# Variants of a minibinder against a DUF559 domain-containing protein

The target is a bacterial DUF559 domain-containing protein.

Target sequence: MGDLRARQLRRNMTEAEKRLWSRLRSNRLGAHFRRQHRVGPYIVDFACLERKLFVEVDGGQHNEPDGLAHDARRTGFLRRDGYTVLRFWNNDVLARTDDVVETIWHHLNPANR

Starting binder sequence: SMTLKERSVKALREQIIEEAKKEGKSEEEAEKVFKAVAKYLESNGEIYSYEPNKFKNKSFEELWKKFVQ

Structure prediction before any mutation:
């Protein structure tokens, strides 16, 4: 019952999300990441709970009517309890994967936050 | 080679200068707004995904009030 509802809420990963997940999974950066983690009314693409880091891959929301206001509300909510939120464009994840991964790695170190 | 942050910072600076010129503002005023916005975006982790035109619907005066004041 609960597994069916969780399956119904999850989305298939984009190619950018697959690319990034291949670099984050299995503690490859020295910390555990989860996919599609629920935080209140929101689902974040990747979450490292032990280091309080959320990572989102954005495909561009050029046509949303209140995109900036909604993004601010979402980001403010996600940053509760000391979380850092990093957002990257799909194209940067695909074309500059190593740079994205290095940026995430940098932010996993509390001294750099 | 330019980092993700450096690319975004350059794009942000260019947009702020353009908005300042539209309203007849000085380079000093533009720089003050640019520094405040860049600091905000970096603290929020948004500096790595800055999109040109993010503030296209905001006047320079609105940016000044929001980020400098």
């Amino acid at each position: 019952m609960g597994d069916l509802r969780a399956r119904q809420l999850r989305r298939n990963m984009t190619e950018a999300e697959k690319r990034l997940w291949s670099r984050l999974r299995s503690n490859r950066l020295g910390a555990h990441f989860r996919r599609q983690h629920r935080v209140g009314p929101y689902i974040v693409d990747f979450a490292c709970l032990e280091r309080k880091l959320f990572v989102e891959v954005d495909g561009g929301q050029h046509n949303e009517p209140d995109g900036l206001a909604h993004d601010a509300r979402r980001t403010g909510f996600l940053r509760r309890d000391g979380y850092t939120v990093l957002r990257f464009w799909n194209n940067d994840v695909l074309a500059r994967t190593d740079d994205v991964v290095e940026t995430i790695w940098h932010h996993l170190n509390p001294a750099n936050r | 080679s330019m980092t993700l942050k450096e690319r975004s910072v350059k794009a942000l600076r260019e947009q702020i200068i353009e908005e300042a010129k539209k309203e007849g503002k000085s380079e000093e005023e533009a720089e003050k707004v640019f520094k405040a916005v860049a600091k905000y975006l970096e603290s929020n982790g948004e500096i790595y995904s800055y999109e040109p035109n993010k503030f296209k619907n905001k006047s320079f005066e609105e940016l000044w009030k929001k980020f400098v004041q």

All structures and binding outcomes here are predicted, not measured.

## 1. L4F

The edit L4F ranks lower than the starting design. In the binder's first helix, L4 rests against target residues F88, D92, R96, D99 and V100, a patch of hydrophobic and charged side chains. With phenylalanine, the binder cannot be placed reliably on the target. Both residues are nonpolar, so the larger, stiffer ring may be hard to accommodate in the starting interface. The starting design remains the template, the best design so far and the basis for the next variant.

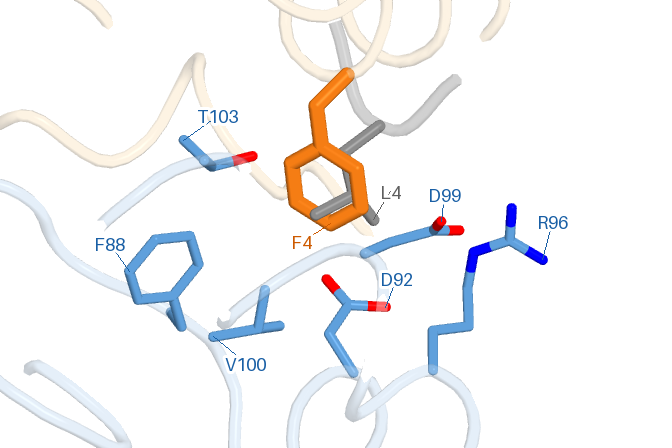
L4F, with the old side chain in gray, the new one in orange and target residues F88, D92, R96, D99, V100 and T103 in blue. Here and below, any dashes link polar atoms that lie close in one sampled model; a bond that most other predictions lack is treated as absent in the text.

## 2. L4R and R7D

Together, L4R and R7D rank worse than the template and are not kept. Both lie in helix 1, where L4 covers the target's F88 and V100, and R7 forms a salt bridge with target D92 while sitting near the like charge of R96. The variant has no dependable binding geometry. Placing a charge on the hydrophobic patch could be responsible, as could turning the attraction to D92 into repulsion, but the pair does not separate these effects.

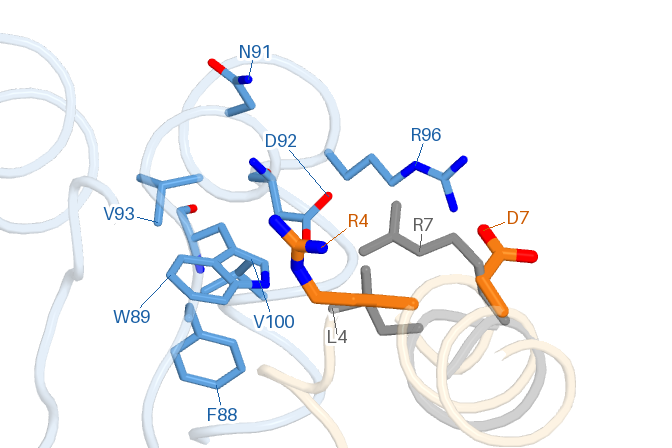
L4R and R7D laid onto the template's pose, with target residues including F88, D92, R96 and V100.

## 3. S49D

Predicted affinity is lower with S49D, so the template keeps its serine. S49 lies in the loop after binder helix 2, against target strand residues R87, F88 and W89, and makes a backbone hydrogen bond to W89. Aspartate leaves the binder's placement uncertain. A close approach to this strand may suit a small, neutral side chain better than a carboxylate, which is costly to strip of water.

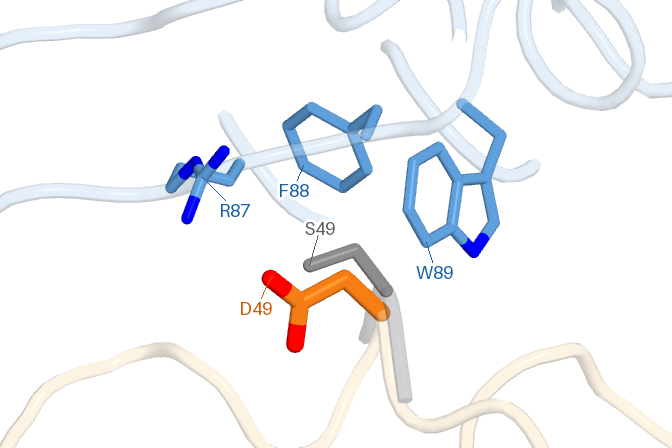
S49D superimposed on the template's pose, beside target R87, F88 and W89.

## 4. N44Q

N44Q ranks better and becomes the template. In binder helix 2, N44 only grazes target R79 and V85. Glutamine, longer by a methylene group, packs against target T75 and makes a backbone hydrogen bond to R87.

The binder also shifts, bringing its Y40 onto target L68. In exchange, binder E46 loses its salt bridge with R87, and binder S49 loses its packing on R87 and its backbone hydrogen bond to W89. The benefit may therefore come from the new seating as a whole as well as from glutamine's reach.

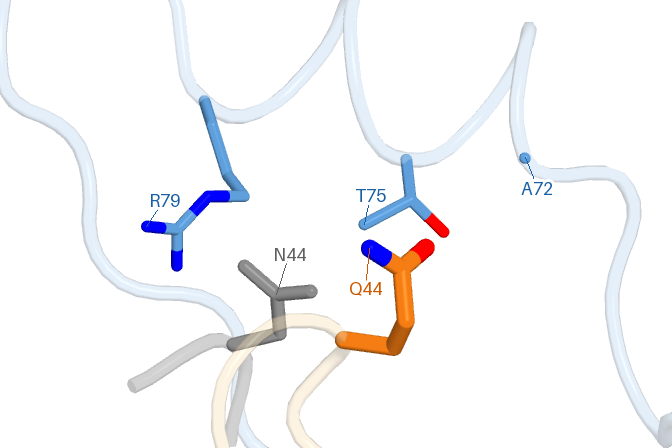
N44Q with target residues A72, T75 and R79.

## 5. N53H

The N53H variant ranks about level with the template. Binder loop residue N53 has no consistent partner on the target, and histidine merely brushes target H62. Elsewhere, binder M2 gains a backbone hydrogen bond to target R96, without evident benefit. Position 53 appears peripheral to the interface, and the edit is not carried forward.

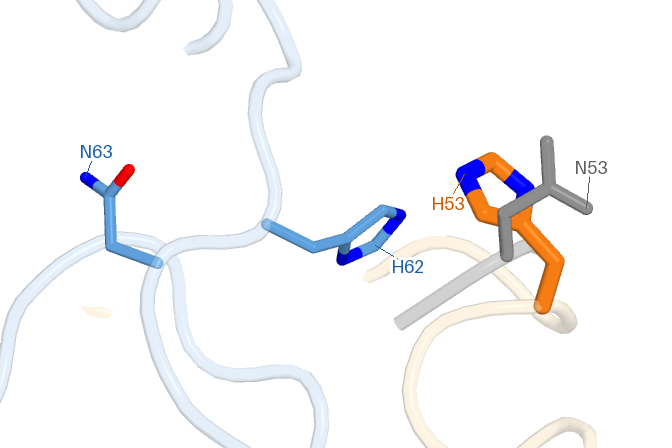
N53H with target residues H62 and N63.

## 6. Y40V

Y40V ranks far lower than the template and is set aside. The tyrosine extends from binder helix 2 to pack against target L68, whereas the valine variant yields no reliable model of the complex. Valine is probably too short to reach that leucine. Its branched beta carbon also makes it a relatively poor helix former, which may add to the loss.

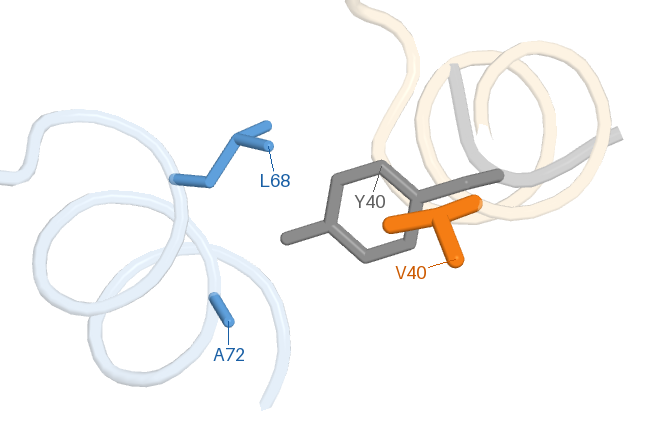
Y40V with target residues L68 and A72.

## 7. S49V

With S49V, predicted affinity is far lower. In the current template, this loop serine lies against target F88 and W89, and replacing it leaves no well-defined bound arrangement. Although valine might seem suited to aromatic neighbours, it adds bulk near the backbone and removes a hydroxyl. Taken with S49D, this suggests a need for a small, uncharged polar residue. S49 stays.

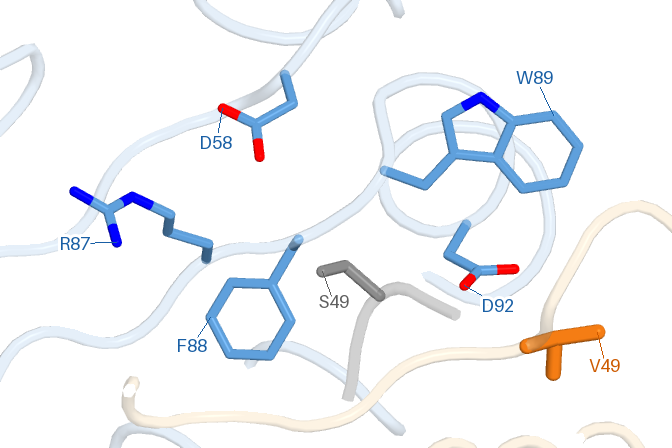
S49V laid onto the template's pose, with target D58, R87, F88, W89 and D92.

## 8. Q44R and K58V

The variant combining Q44R and K58V ranks far worse, and neither edit is retained. In the template, Q44 of helix 2 packs against target T75 and makes a backbone hydrogen bond to R87, while binder loop residue K58 just reaches target P65. The variant cannot be positioned with confidence. Arginine at 44 might be repelled by the target's nearby R79 and R87, but valine could also disturb the binder loop, so the cause is unresolved.

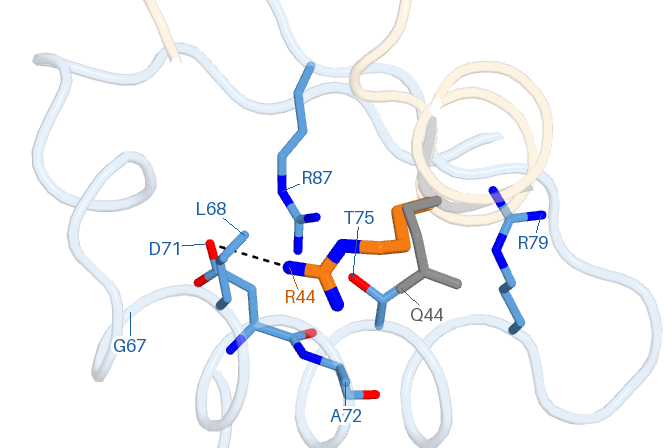
Q44R with target residues including D71, T75, R79 and R87.

## 9. L4H

L4H ranks far below the template, which is left unchanged. Here the helix 1 leucine contacts target F88, D92 and V100; with histidine, no trustworthy pose emerges. The polar imidazole ring is probably a poor partner for F88 and V100, and, like phenylalanine, it has a flat shape that packs differently from leucine.

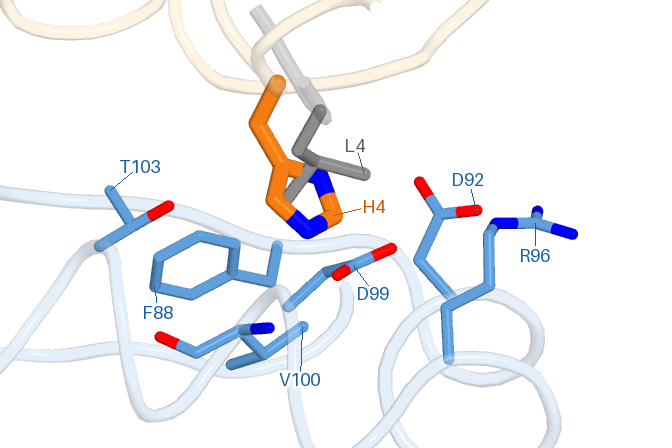
L4H with target residues F88, D92, R96, D99, V100 and T103.

## 10. K58F and K66V

Combining K58F with K66V gives far higher predicted affinity, and both edits enter the template. Where binder K58 scarcely met target P65, F58 lies against N63, E64, P65 and L68, at the junction of a target loop and helix. In binder helix 3, K66 had no steady contact, and V66 lightly touches target L68.

The pose shifts as well. Binder S49 now packs against target D92 and hydrogen bonds to both D92 and the backbone of W89, although it no longer packs on W89. Binder Y48 loses its packing on target F88. An aromatic ring suits the nonpolar surfaces of proline and leucine, which offers a plausible explanation, but neither edit is tested alone and the gain belongs to the pair.

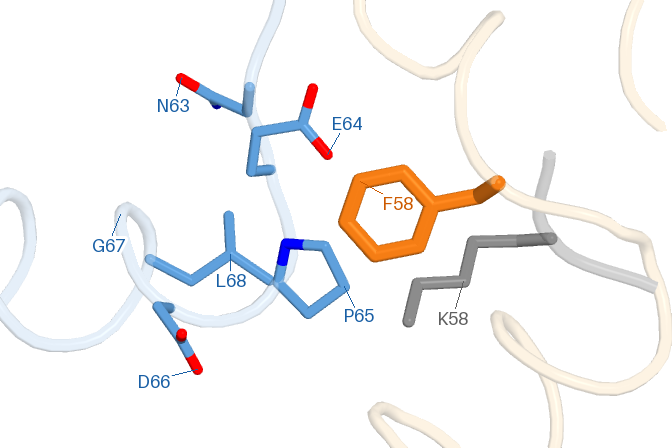
K58F with target residues including N63, E64, P65 and L68.

## 11. E51N

E51N ranks higher and is carried forward. Glutamate at this binder loop position packs against target W89. Asparagine preserves that contact, adds a hydrogen bond to W89 and also packs against target D58. Elsewhere, binder F55 comes to rest on target L68. A shorter, neutral amide can plausibly approach the acidic D58 without the repulsion that a carboxylate would meet.

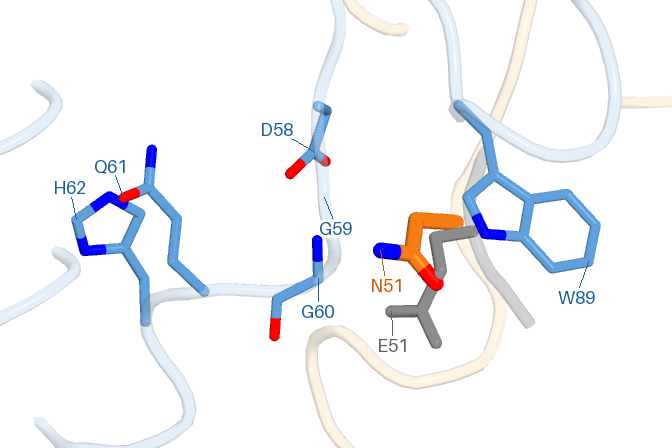
E51N with target residues including D58, G59, G60 and W89.

## 12. Y40F

Y40F leaves predicted affinity essentially unchanged, and the template keeps tyrosine. Either ring reaches from binder helix 2 to pack against target L68, so the hydroxyl appears dispensable. Alongside the large loss with valine on an earlier template, this points to the ring's size and reach as the useful features.

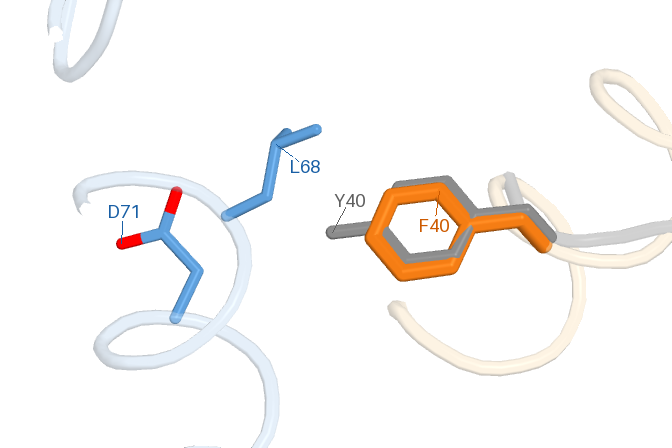
Y40F with target residues L68 and D71.

## 13. N51I

The N51I variant ranks far worse and is dropped. In the binder loop, N51 packs against target D58 and W89 and hydrogen bonds to W89, whereas isoleucine gives no convincing docked arrangement. Its branched, nonpolar side chain cannot form hydrogen bonds and may shield D58 from water. Of the residues tried here, asparagine seems to suit best because it is polar without being negative.

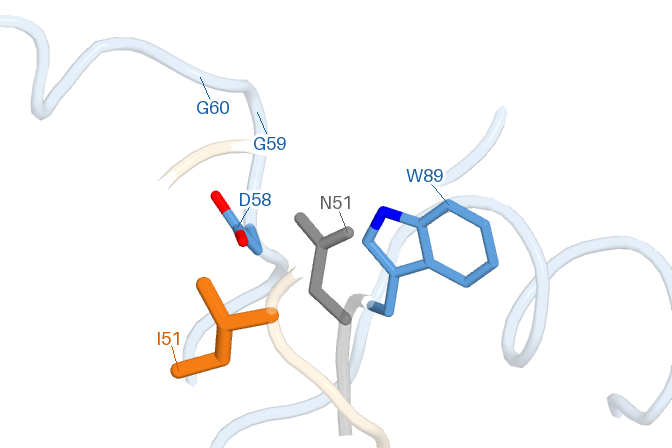
N51I with target residues D58, G59, G60 and W89.

## 14. L4F

On the current template, L4F ranks about the same and is not adopted. From helix 1, phenylalanine covers the same target residues as leucine: F88, D92, R96, D99 and V100. This edit ranks lower on the starting design, so its effect depends on the rest of the binder. The intervening shifts in pose may make room for the ring, or contacts elsewhere may compensate for an imperfect fit.

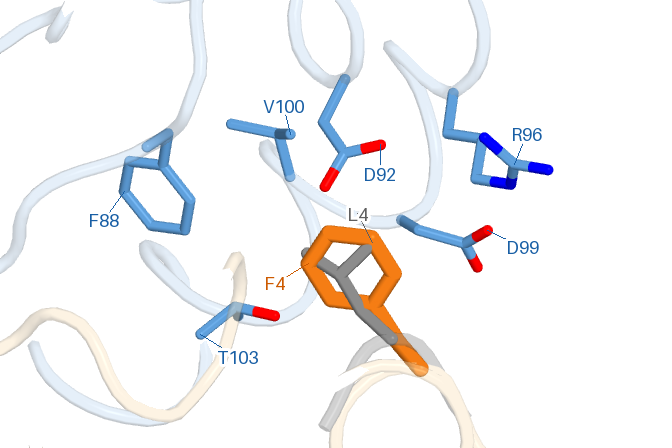
L4F with target residues F88, D92, R96, D99, V100 and T103.

## 15. Y48T and K54H

Predicted affinity is far lower when Y48T is paired with K54H, so the template stands. Binder Y48 packs against target L86, T103 and H107 and hydrogen bonds to H107, while binder K54 now forms a salt bridge with target D71. With both loop residues replaced, the binding mode is undetermined. Threonine lacks tyrosine's reach and histidine is mostly uncharged at neutral pH, so either edit, or both, could account for the loss.

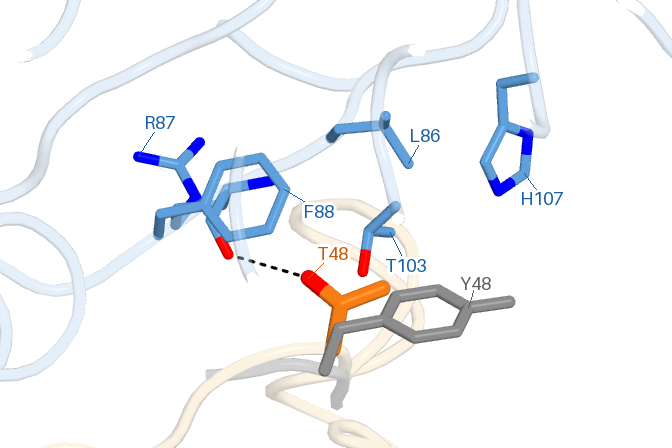
Y48T with target residues L86, R87, F88, T103 and H107.

## 16. N53S

N53S makes no appreciable difference to the ranking and is not kept. Neither asparagine nor serine maintains contact with the target from this binder loop position. As with histidine earlier, the result fits a side chain that contributes little to the interface.

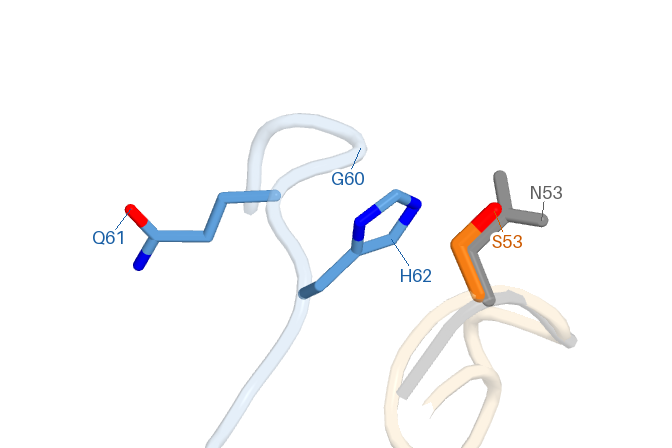
N53S with target residues G60, Q61 and H62.

## 17. V66L

V66L ranks on a par with the template, which retains valine. From binder helix 3, both side chains make only glancing contact with target L68. Leucine's extra carbon apparently adds no useful packing at this edge of the interface.

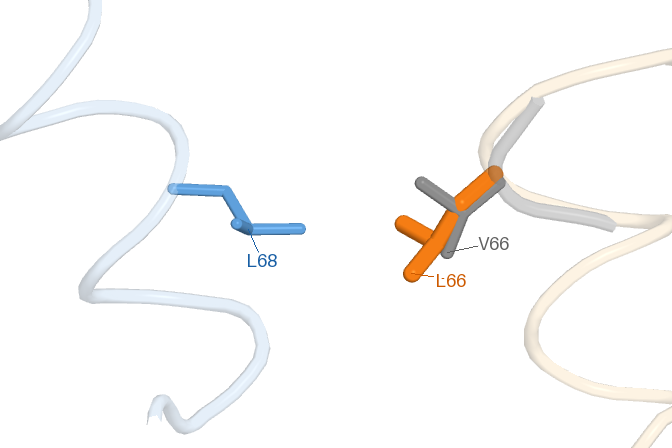
V66L with target residue L68.

## The best design and what the predictions favor

The best design is variant 11, which carries N44Q, E51N, K58F and K66V. It ranks far higher than the starting design, and its interface is predicted with confidence.

Final binder sequence: SMTLKERSVKALREQIIEEAKKEGKSEEEAEKVFKAVAKYLESQGEIYSYNPNKFKNFSFEELWKVFVQ

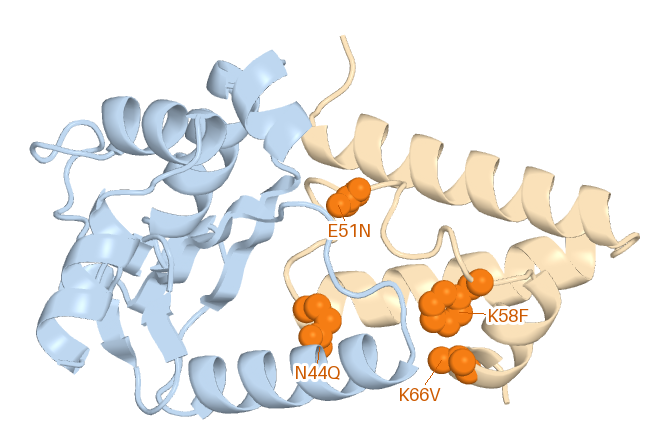
The final complex, with the target in pale blue, the binder in pale orange and side chains that differ from the start as orange spheres.

The predictions favor nonpolar coverage of two target patches. At F88 and V100, binder position 4 suits leucine, with phenylalanine tolerated in the later background. Around target L68, they favor an aromatic ring at binder position 40, either tyrosine or phenylalanine, and F58 together with valine or leucine at 66. Binder F55 and F67 also pack against L68, although neither is varied.

Along the target strand from R87 to W89 and beside it, the preference is for neutral polar binder residues: glutamine at 44 against T75, serine at 49 bonding to D92 and the W89 backbone, and asparagine at 51 next to D58 and W89. Binder Y48, against target H107, and K54, paired with target D71, are best retained, though they are only tested together. Position 53 tolerates both substitutions tried.

The predictions disfavor histidine at binder position 4, valine at 40, aspartate or valine at 49, and glutamate or isoleucine at 51. They also disfavor the pairs L4R with R7D, Q44R with K58V, and Y48T with K54H. Overall, they favor a binder that covers the target's nonpolar patches with leucine and aromatic rings and meets its strand with uncharged, hydrogen-bonding side chains.